# What the DUF86 domain-containing protein asks of a small helical binder

The target is a DUF86 domain-containing protein from Archaea.

Target sequence: MVNCDMSLNEEHVEARIREVNDAVQMLRDLTGKGFGELTVHERLSMRYLLIQLVEAASGICMHILLSVFNEGAEGFPECFARLGGKGVISEDLAPRLSSAARLRNLLVHRYWVINDEEVYKSVKKGLKDFEFFVHHVRVFLRGEA

Starting binder, 63 residues: MNLTDEDMVEILRFALEFFRKKPKKTFKRQYEYVAELFEDFLKNGKSEKSRELYEEIKKAYNS

Computed backbone of the complex, before any changes:
């Protein structure tokens, strides 16, 4: 029996997913060439897009946590950890997304301690985790309706 | 970038957890999504291990 107390707006989640997918695609295009081939403007864009990507995914995370579980998180890394514990995303995926959120926090608050090559490596390694996030969320939400 | 067979296996393993919990055709919308996703995957990729998992999902959903 479908849980009738869901207040989640699936159309809103899908719109946020489109934002995630768009940022993933732009970052994939940027990291499709070697780090040494990136211009200064592309490096700046990469940092901005990573921040945008994590914020969009975290927005989905916070929305689900509140709308489905009536809970909040103190920050983005905690939100993904909670979604893992709730079964919205797998236990293997949750810590990887939390790490991406901590990287976003570093870029926002302590940008001078991480260089562009480290950002590039993290983006290239981590883009697939956001694709997994989208699919896990879609699987979960369709099971709740 | 297209999903690899290994990537699809990760997604299908997550989905299978839901279908194993209920033997009746529970999670109809979830099953429809997974079926659409896998059929799109078949157009673009190999399905060695993921096909076995997809058959398990179909079996669990229909049991």
């Amino acid at each position: 029996m479908v849980n009738c107390d869901m207040s989640l707006n699936e159309e809103h989640v899908e719109a946020r997913i489109r934002e995630v997918n768009d940022a993933v695609q732009m970052l994939r295009d940027l990291t499709g060439k070697g780090f040494g081939e990136l211009t200064v403007h592309e490096r700046l864009s990469m940092r901005y897009l990573l921040i945008q990507l994590v914020e969009a995914a975290s927005g989905i995370c916070m929305h689900i946590l509140l709308s489905v579980f009536n809970e909040g998180a103190e920050g983005f890394p905690e939100c993904f950890a909670r979604l893992g514990g709730k079964g919205v995303i797998s236990e293997d995926l949750a810590p990887r997304l939390s790490s991406a959120a901590r990287l976003r926090n570093l870029l926002v608050h302590r940008y001078w301690v991480i260089n562009d090559e480290e950002v590039y490596k993290s983006v290239k390694k981590g883009l697939k985790d956001f694709e997994f996030f989208v699919h896990h969320v879609r699987v979960f939400l369709r099971g709740e309706a | 970038m297209n999903l690899t067979d290994e990537d699809m296996v990760e997604i299908l393993r997550f989905a299978l957890e839901f279908f194993r919990k209920k033997p009746k055709k529970t999670f109809k919308r979830q099953y429809e999504y997974v079926a659409e996703l896998f059929e799109d995957f078949l157009k673009n990729g190999k399905s060695e291990k993921s096909r076995e998992l997809y058959e398990e999902i179909k079996k669990a959903y229909n049991s």

Structures and binding effects alike are computed here; nothing has been measured.

## Helix 2 beside His135 and Val139

The first trial is L37F, made in the starting design, which serves as the first parent. What L37F does, basically, is reduce predicted binding, so the parent stays. Leu37 sits on helix 2 of the binder and rests against the target's His135. The model gives no reliable placement for Phe37, so its contacts are unknown. One possible reason is that the larger, rigid ring doesn't fit the space leucine fills.

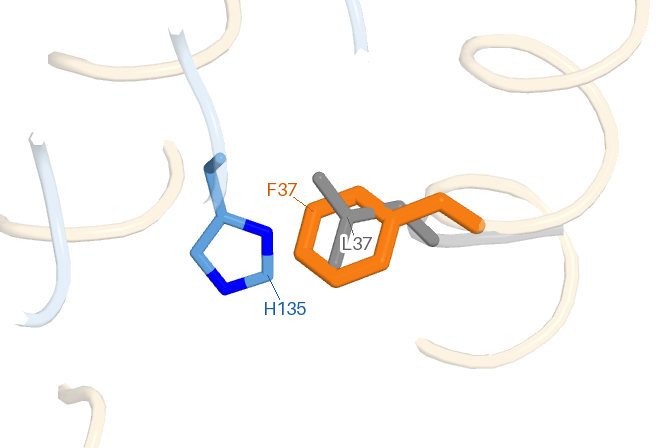
Close-up of L37F with the target's His135 in blue, the old side chain in gray and the new one in orange. Only one of the repeated predictions is pictured each time, with dashes for its possible hydrogen bonds; some don't hold up in repeat predictions, and the text doesn't count them.

The next trial is V34I, also on helix 2. Predicted affinity after V34I stands about level with that of the parent, which is kept. Val34 only grazes the target's Val139, and Ile34 does the same. The extra carbon seems to find nothing new to touch, which would fit the flat result.

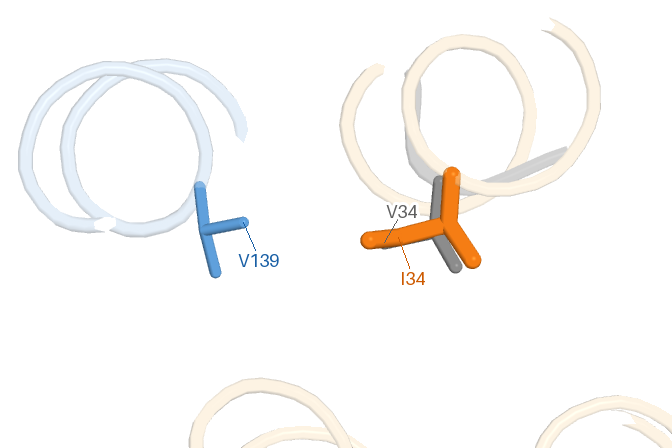
Close-up of V34I beside the target's Val139.

Then comes Y33D. Adding Y33D to the binder should make binding much weaker, by prediction, and the parent is unchanged. Tyr33 hydrogen-bonds to the target's His135 and lies against Arg138, Val139 and Arg142. Asp33 can't be placed with confidence. Aspartate is small and has no ring, so it probably can't replace that broad contact, even with two arginines nearby to attract its charge.

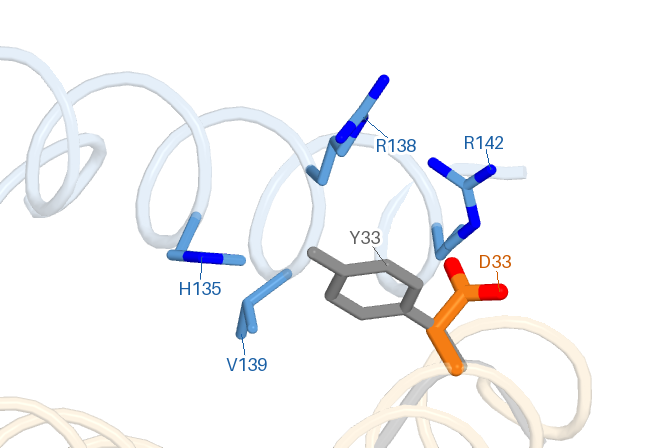
Close-up of Y33D, the variant laid onto the earlier design's pose, with the target's His135, Arg138, Val139 and Arg142.

## Helix 1 from Phe132 to the 87–90 loop

The trial here is I11D. What I11D does, basically, is cut predicted binding sharply, so the parent carries on. Ile11, on helix 1 of the binder, packs against the target's Phe132 and His135. The model settles on no clear position for Asp11. A likely reason is that a charged group is a poor partner for the ring of Phe132.

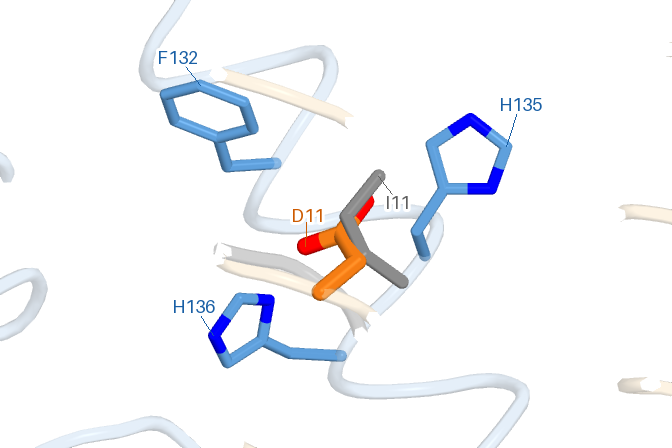
Close-up of I11D, the variant laid onto the earlier design's pose, with the target's Phe132, His135 and His136.

One turn further along helix 1 is F14T. Predicted affinity after F14T stands far below that of the parent, which remains in place. Phe14 has the widest reach of any binder residue here, touching the target's Gly87, Val88, Ile89 and Ser90 in a loop, plus His136 and Val139 on a helix. Thr14 has no dependable pose. It is much smaller and lacks the ring, so it probably can't cover the same surface.

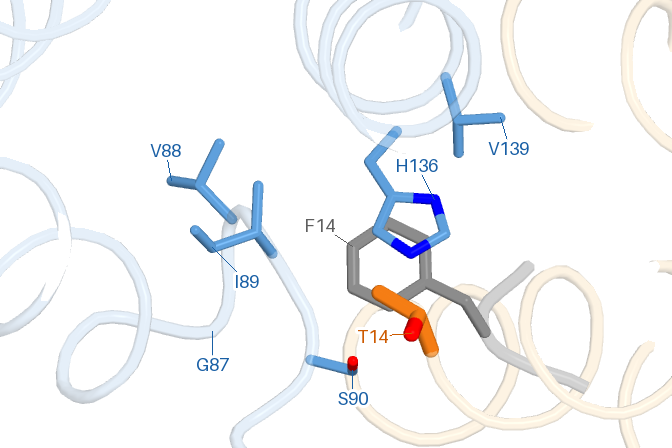
Close-up of F14T with the target's Gly87, Val88, Ile89, Ser90, His136 and Val139.

## Helix 2 near Arg142 and the chain end

Now R29N. Adding R29N to the binder should make predicted binding weaker, and the parent is retained. Arg29 lies along the target's Arg142 and Ala145, the last residue of the target chain. Where Asn29 goes is uncertain. Asparagine stays polar but is shorter and uncharged, so lost reach or lost charge could explain the drop.

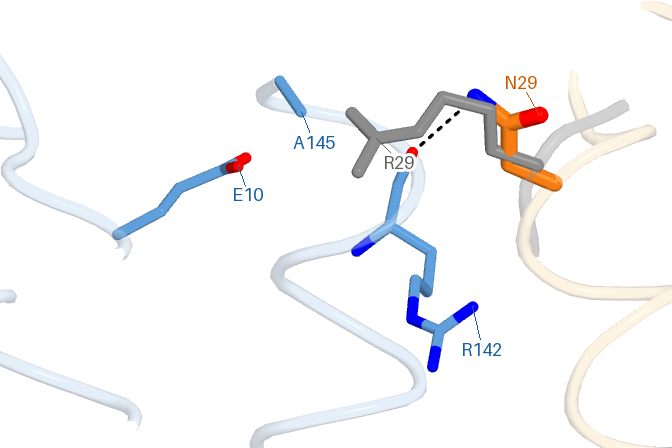
Close-up of R29N with the target's Glu10, Arg142 and Ala145.

The same position is tried again with R29F. What R29F does, basically, is reduce predicted binding by a wide margin, so Arg29 stays in the parent. The contacts given up are again those with the target's Arg142 and Ala145, and Phe29 has no trustworthy placement. Phenylalanine restores bulk but not charge. Taken with R29N, this suggests that neither polarity alone nor size alone does the job of arginine.

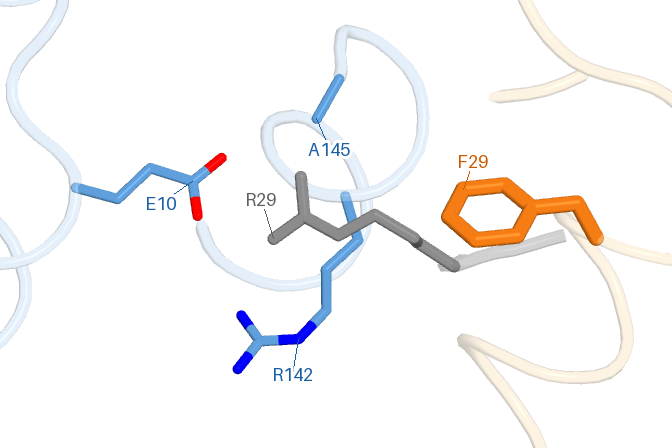
Close-up of R29F, the variant laid onto the earlier design's pose, with the target's Glu10, Arg142 and Ala145.

## Helix 1 against Phe132, His135 and Val139

Back at Ile11, the trial is I11V. Predicted affinity after I11V stands far below that of the parent, which doesn't change. This is a much gentler substitution than I11D: valine is still greasy and only one carbon smaller. Even so, the model can't say with confidence where Val11 sits against the target's Phe132 and His135. The position seems to need isoleucine's full size as well as its greasy character, though so large a drop is more than the contacts explain.

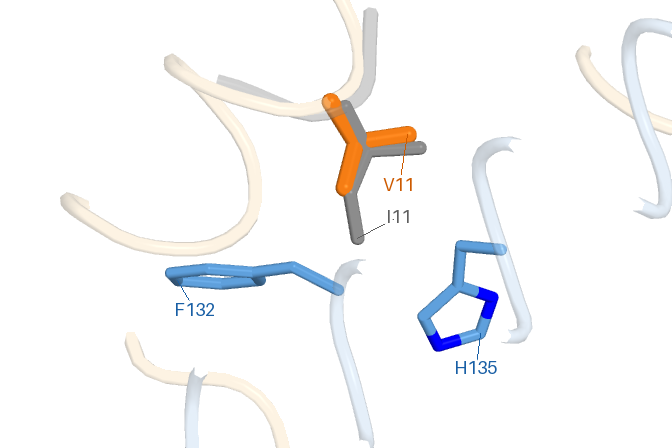
Close-up of I11V with the target's Phe132 and His135.

A15L comes next. Adding A15L to the binder should make binding weaker, the prediction says, and the parent holds. Ala15 lightly touches the target's Val139 in the parent. Leu15 has no firm pose. The probable reason is crowding: alanine marks a place where the helix runs close to the target, with little room for a larger side chain.

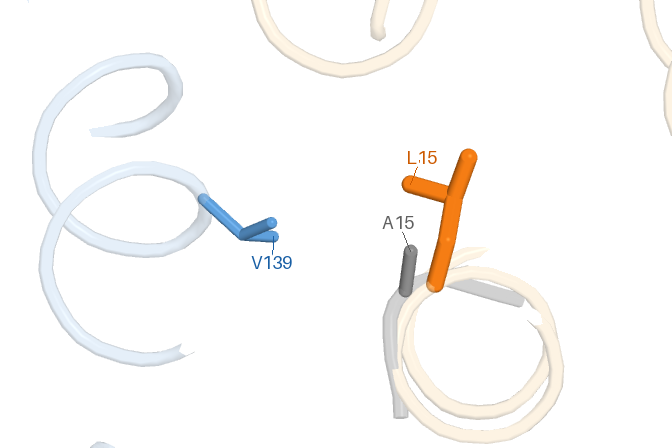
Close-up of A15L with the target's Val139.

## Gln30 and the charged start of helix 1

Gln30 is on helix 2, and the trial is Q30W. What Q30W does, basically, is lower predicted binding greatly, so the parent keeps Gln30. Its side chain hydrogen-bonds to the backbone of the target's Val139 and rests on Val139, Arg142 and Gly143. Trp30 can't be positioned reliably. Tryptophan is far larger, and the likely problem is that it doesn't fit there.

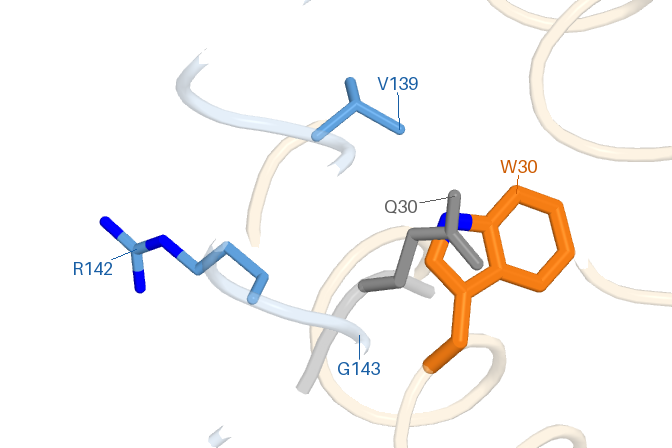
Close-up of Q30W with the target's Val139, Arg142 and Gly143.

On helix 1, the trial is E10R. Predicted affinity after E10R stands far below that of the parent, which is kept. The binder's Glu10 forms a salt bridge with the target's Arg96 and leans on Phe132. Arg10 has no well-defined place in the model. The simplest inference is charge: the substitution puts a positive group where the target already has one.

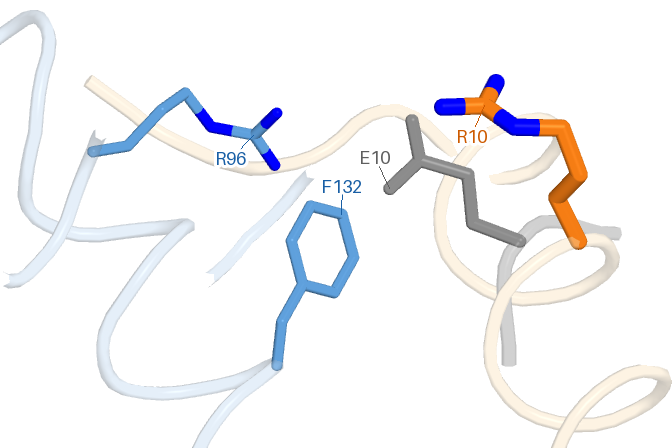
Close-up of E10R, the variant laid onto the earlier design's pose, with the target's Arg96 and Phe132.

D7A follows, one turn earlier. Adding D7A to the binder should make binding much weaker, again by prediction, and Asp7 stays in the parent. Asp7 pairs with the target's Lys128 in a salt bridge and also touches Phe132. The pose of Ala7 is unclear, but alanine has no charge to offer the lysine, and that loss probably matters.

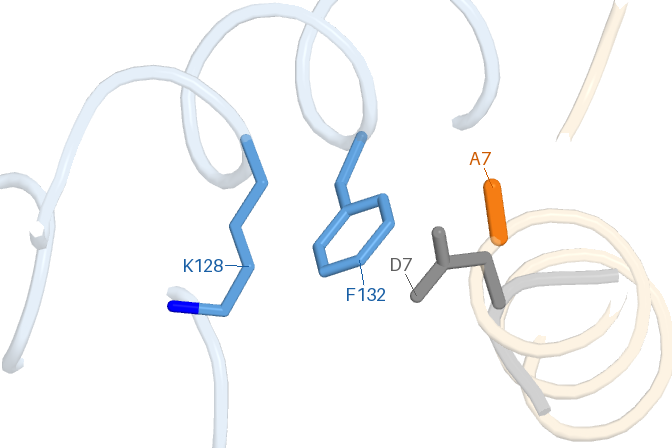
Close-up of D7A with the target's Lys128 and Phe132.

## Around Val139 and Arg142

F18V is on helix 1, at the end nearer Val139. What F18V does, basically, is boost predicted binding by a large margin, and it becomes the new parent. Phe18 touches the target's Val139 and Phe140; Val18 keeps only Val139. Nearby, Gln30 also stops packing on Val139, though its hydrogen bond to that residue's backbone remains. The contact list gets shorter, so it doesn't explain the gain. Perhaps the smaller side chain relieves a tight fit.

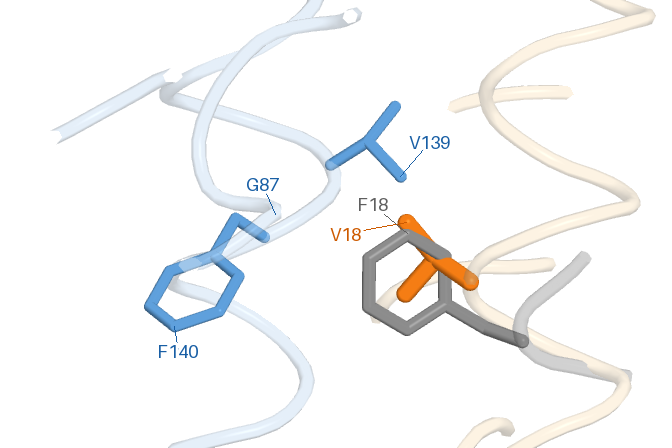
Close-up of F18V with the target's Gly87, Val139 and Phe140.

With Val18 in place, the trial is Q30A. Predicted affinity after Q30A stands above that of the parent, so this substitution is carried forward too. Gln30 gives up its hydrogen bond to the backbone of the target's Val139 and its contact with Gly143, while Ala30 still rests on Arg142. Again contacts are lost, so the reason is open. One guess is that the hydrogen bond doesn't repay the cost of burying a polar side chain. Set beside Q30W, the result hints that small suits this position better than large, though the two were tried in different parents.

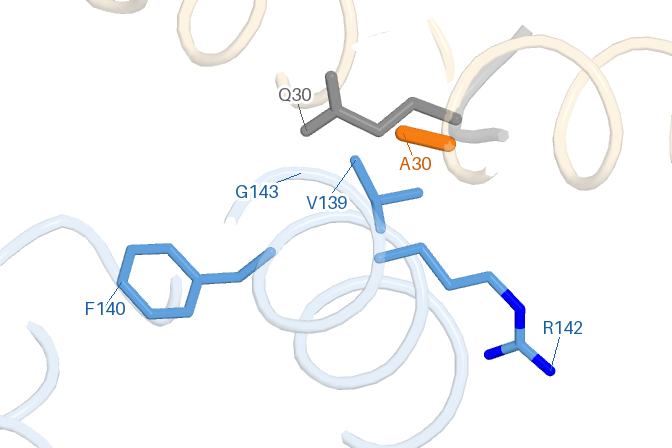
Close-up of Q30A with the target's Val139, Phe140, Arg142 and Gly143.

## Both helices, from Glu10 to Tyr33

The parent now carries F18V + Q30A, and the trial is E10L. Adding E10L to the binder should make binding no different, as far as the prediction can tell, and the parent stays as it is. The binder's Glu10 loses its salt bridge with the target's Arg96, but Leu10 still packs on Phe132. Greasy contact with that ring may make up for the lost charge pair. So the position seems to tolerate a neutral side chain, while E10R suggests it doesn't tolerate a positive one.

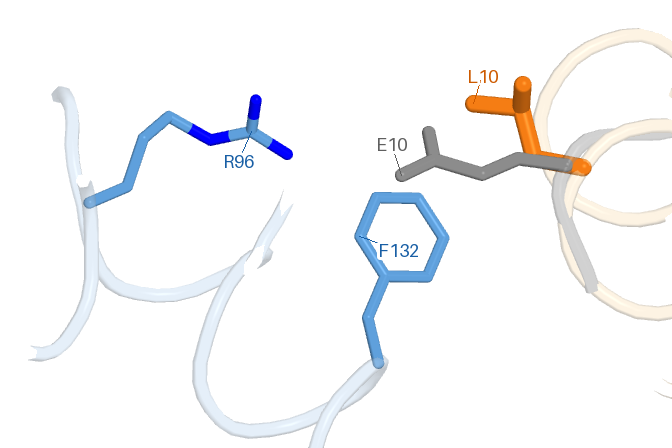
Close-up of E10L with the target's Arg96 and Phe132.

Position 33 returns with Y33W. What Y33W does, basically, is reduce predicted binding heavily, so Tyr33 is kept. This one is instructive because the pose is clear: Trp33 touches the target's His135, Arg138, Val139 and Arg142, yet the hydrogen bond to His135 is gone. Since the packing survives, the lost hydrogen bond is a plausible reason, with tryptophan's extra size another.

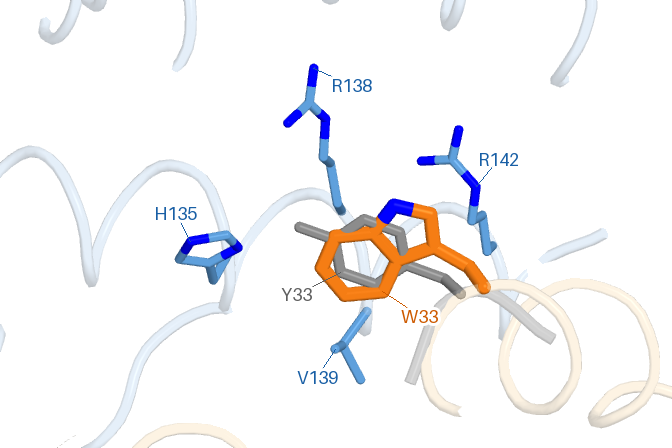
Close-up of Y33W with the target's His135, Arg138, Val139 and Arg142.

E6D is on helix 1, away from the contact surface. Predicted affinity after E6D stands about level with that of the parent, which goes on unchanged. Neither Glu6 nor Asp6 has a lasting contact with the target, and both are negative, so little should change. Lys22 of the binder gains a contact with the target's Gly143, with no visible benefit.

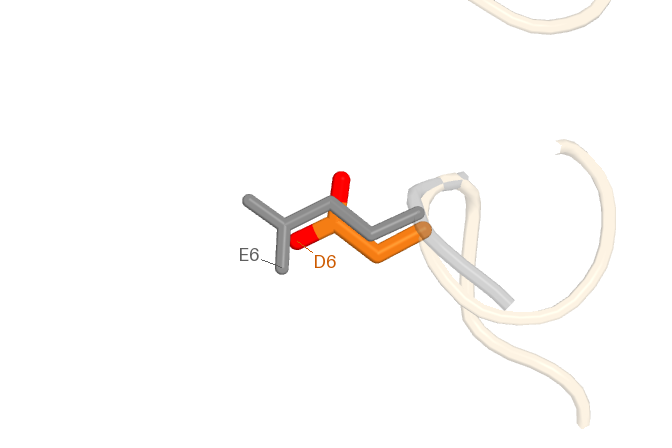
Close-up of E6D, with no target residue near enough to be drawn.

Phe14 is tested again by F14S. Adding F14S to the binder should make predicted binding much weaker, and the parent keeps its phenylalanine. Ser14 makes a hydrogen bond to the target's His136 and stays against it, but every contact with Gly87, Val88, Ile89, Ser90 and Val139 disappears. One polar contact apparently can't pay for that much lost surface, which also fits F14T.

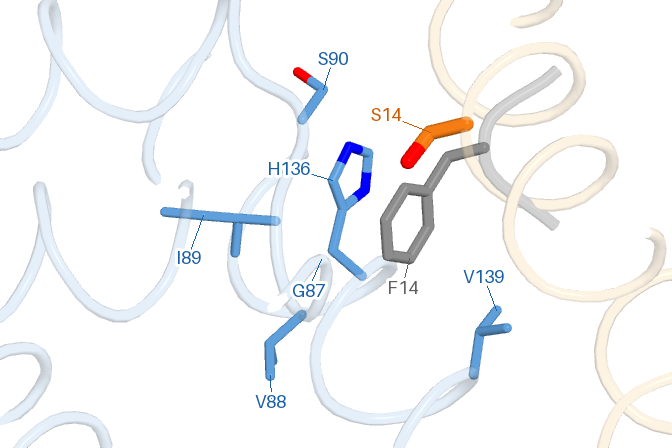
Close-up of F14S with the target's Gly87, Val88, Ile89, Ser90, His136 and Val139.

The last trial is Y33Q. What Y33Q does, basically, is weaken predicted binding by a wide margin, and the parent stands. Gln33 has no settled pose beside the target's His135, Arg138, Val139 and Arg142. Glutamine can hydrogen-bond but has no ring. Y33W keeps an aromatic side chain without the hydrogen bond, so the pair suggests that tyrosine is valued for combining the two.

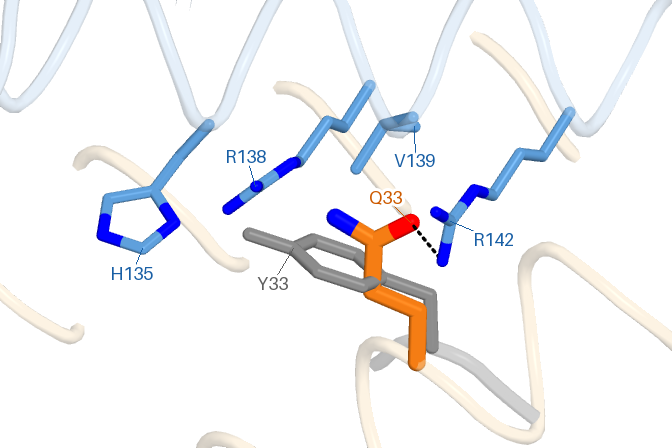
Close-up of Y33Q with the target's His135, Arg138, Val139 and Arg142.

## The design at the end

The best design overall is the starting binder with F18V + Q30A, predicted to bind far better than the start.

Final binder: MNLTDEDMVEILRFALEVFRKKPKKTFKRAYEYVAELFEDFLKNGKSEKSRELYEEIKKAYNS

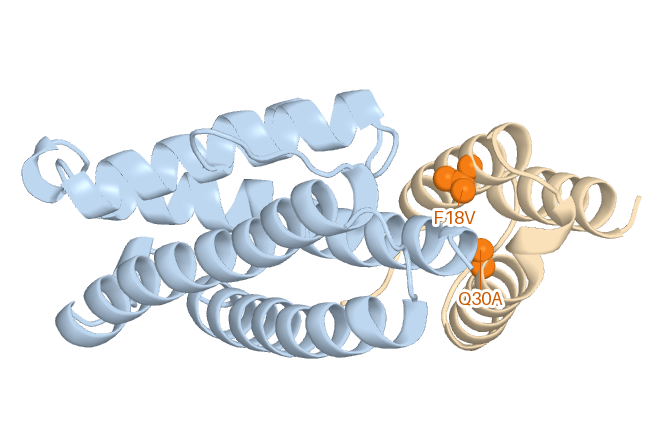
The whole final complex, target in pale blue and binder in pale orange, with the side chains that differ from the start shown as orange spheres.

## What this target wants from a binder

The predictions favor a greasy stripe on helix 1, held in place by charge at one end and by a tyrosine on helix 2. Position 14 wants a large aromatic side chain to cover the 87–90 loop, His136 and Val139; small polar residues fail there even when they hydrogen-bond. Position 11 wants isoleucine against Phe132 and His135, and even valine looks too small. Position 33 wants tyrosine, with both its ring and its hydrogen bond to His135.

Charge matters at the edges. Position 7 wants a negative side chain facing Lys128. Position 10 accepts glutamate or leucine beside Phe132, but a positive charge near Arg96 is best avoided. Position 29 favors arginine over asparagine or phenylalanine; in the final model it forms a salt bridge with the target's Glu10, despite the like charge of Arg142 close by.

Around Val139 and Arg142, restraint pays. Valine at 18 and alanine at 30 are favored over larger residues, and alanine at 15 over leucine. Leucine at 37 is preferred to phenylalanine. Filling every gap with bulk is the habit to avoid, and so is counting contacts: both substitutions that help in these predictions leave fewer of them. Positions 6 and 34 hardly respond to the small changes tried, so they are poor places to look for gains of that kind.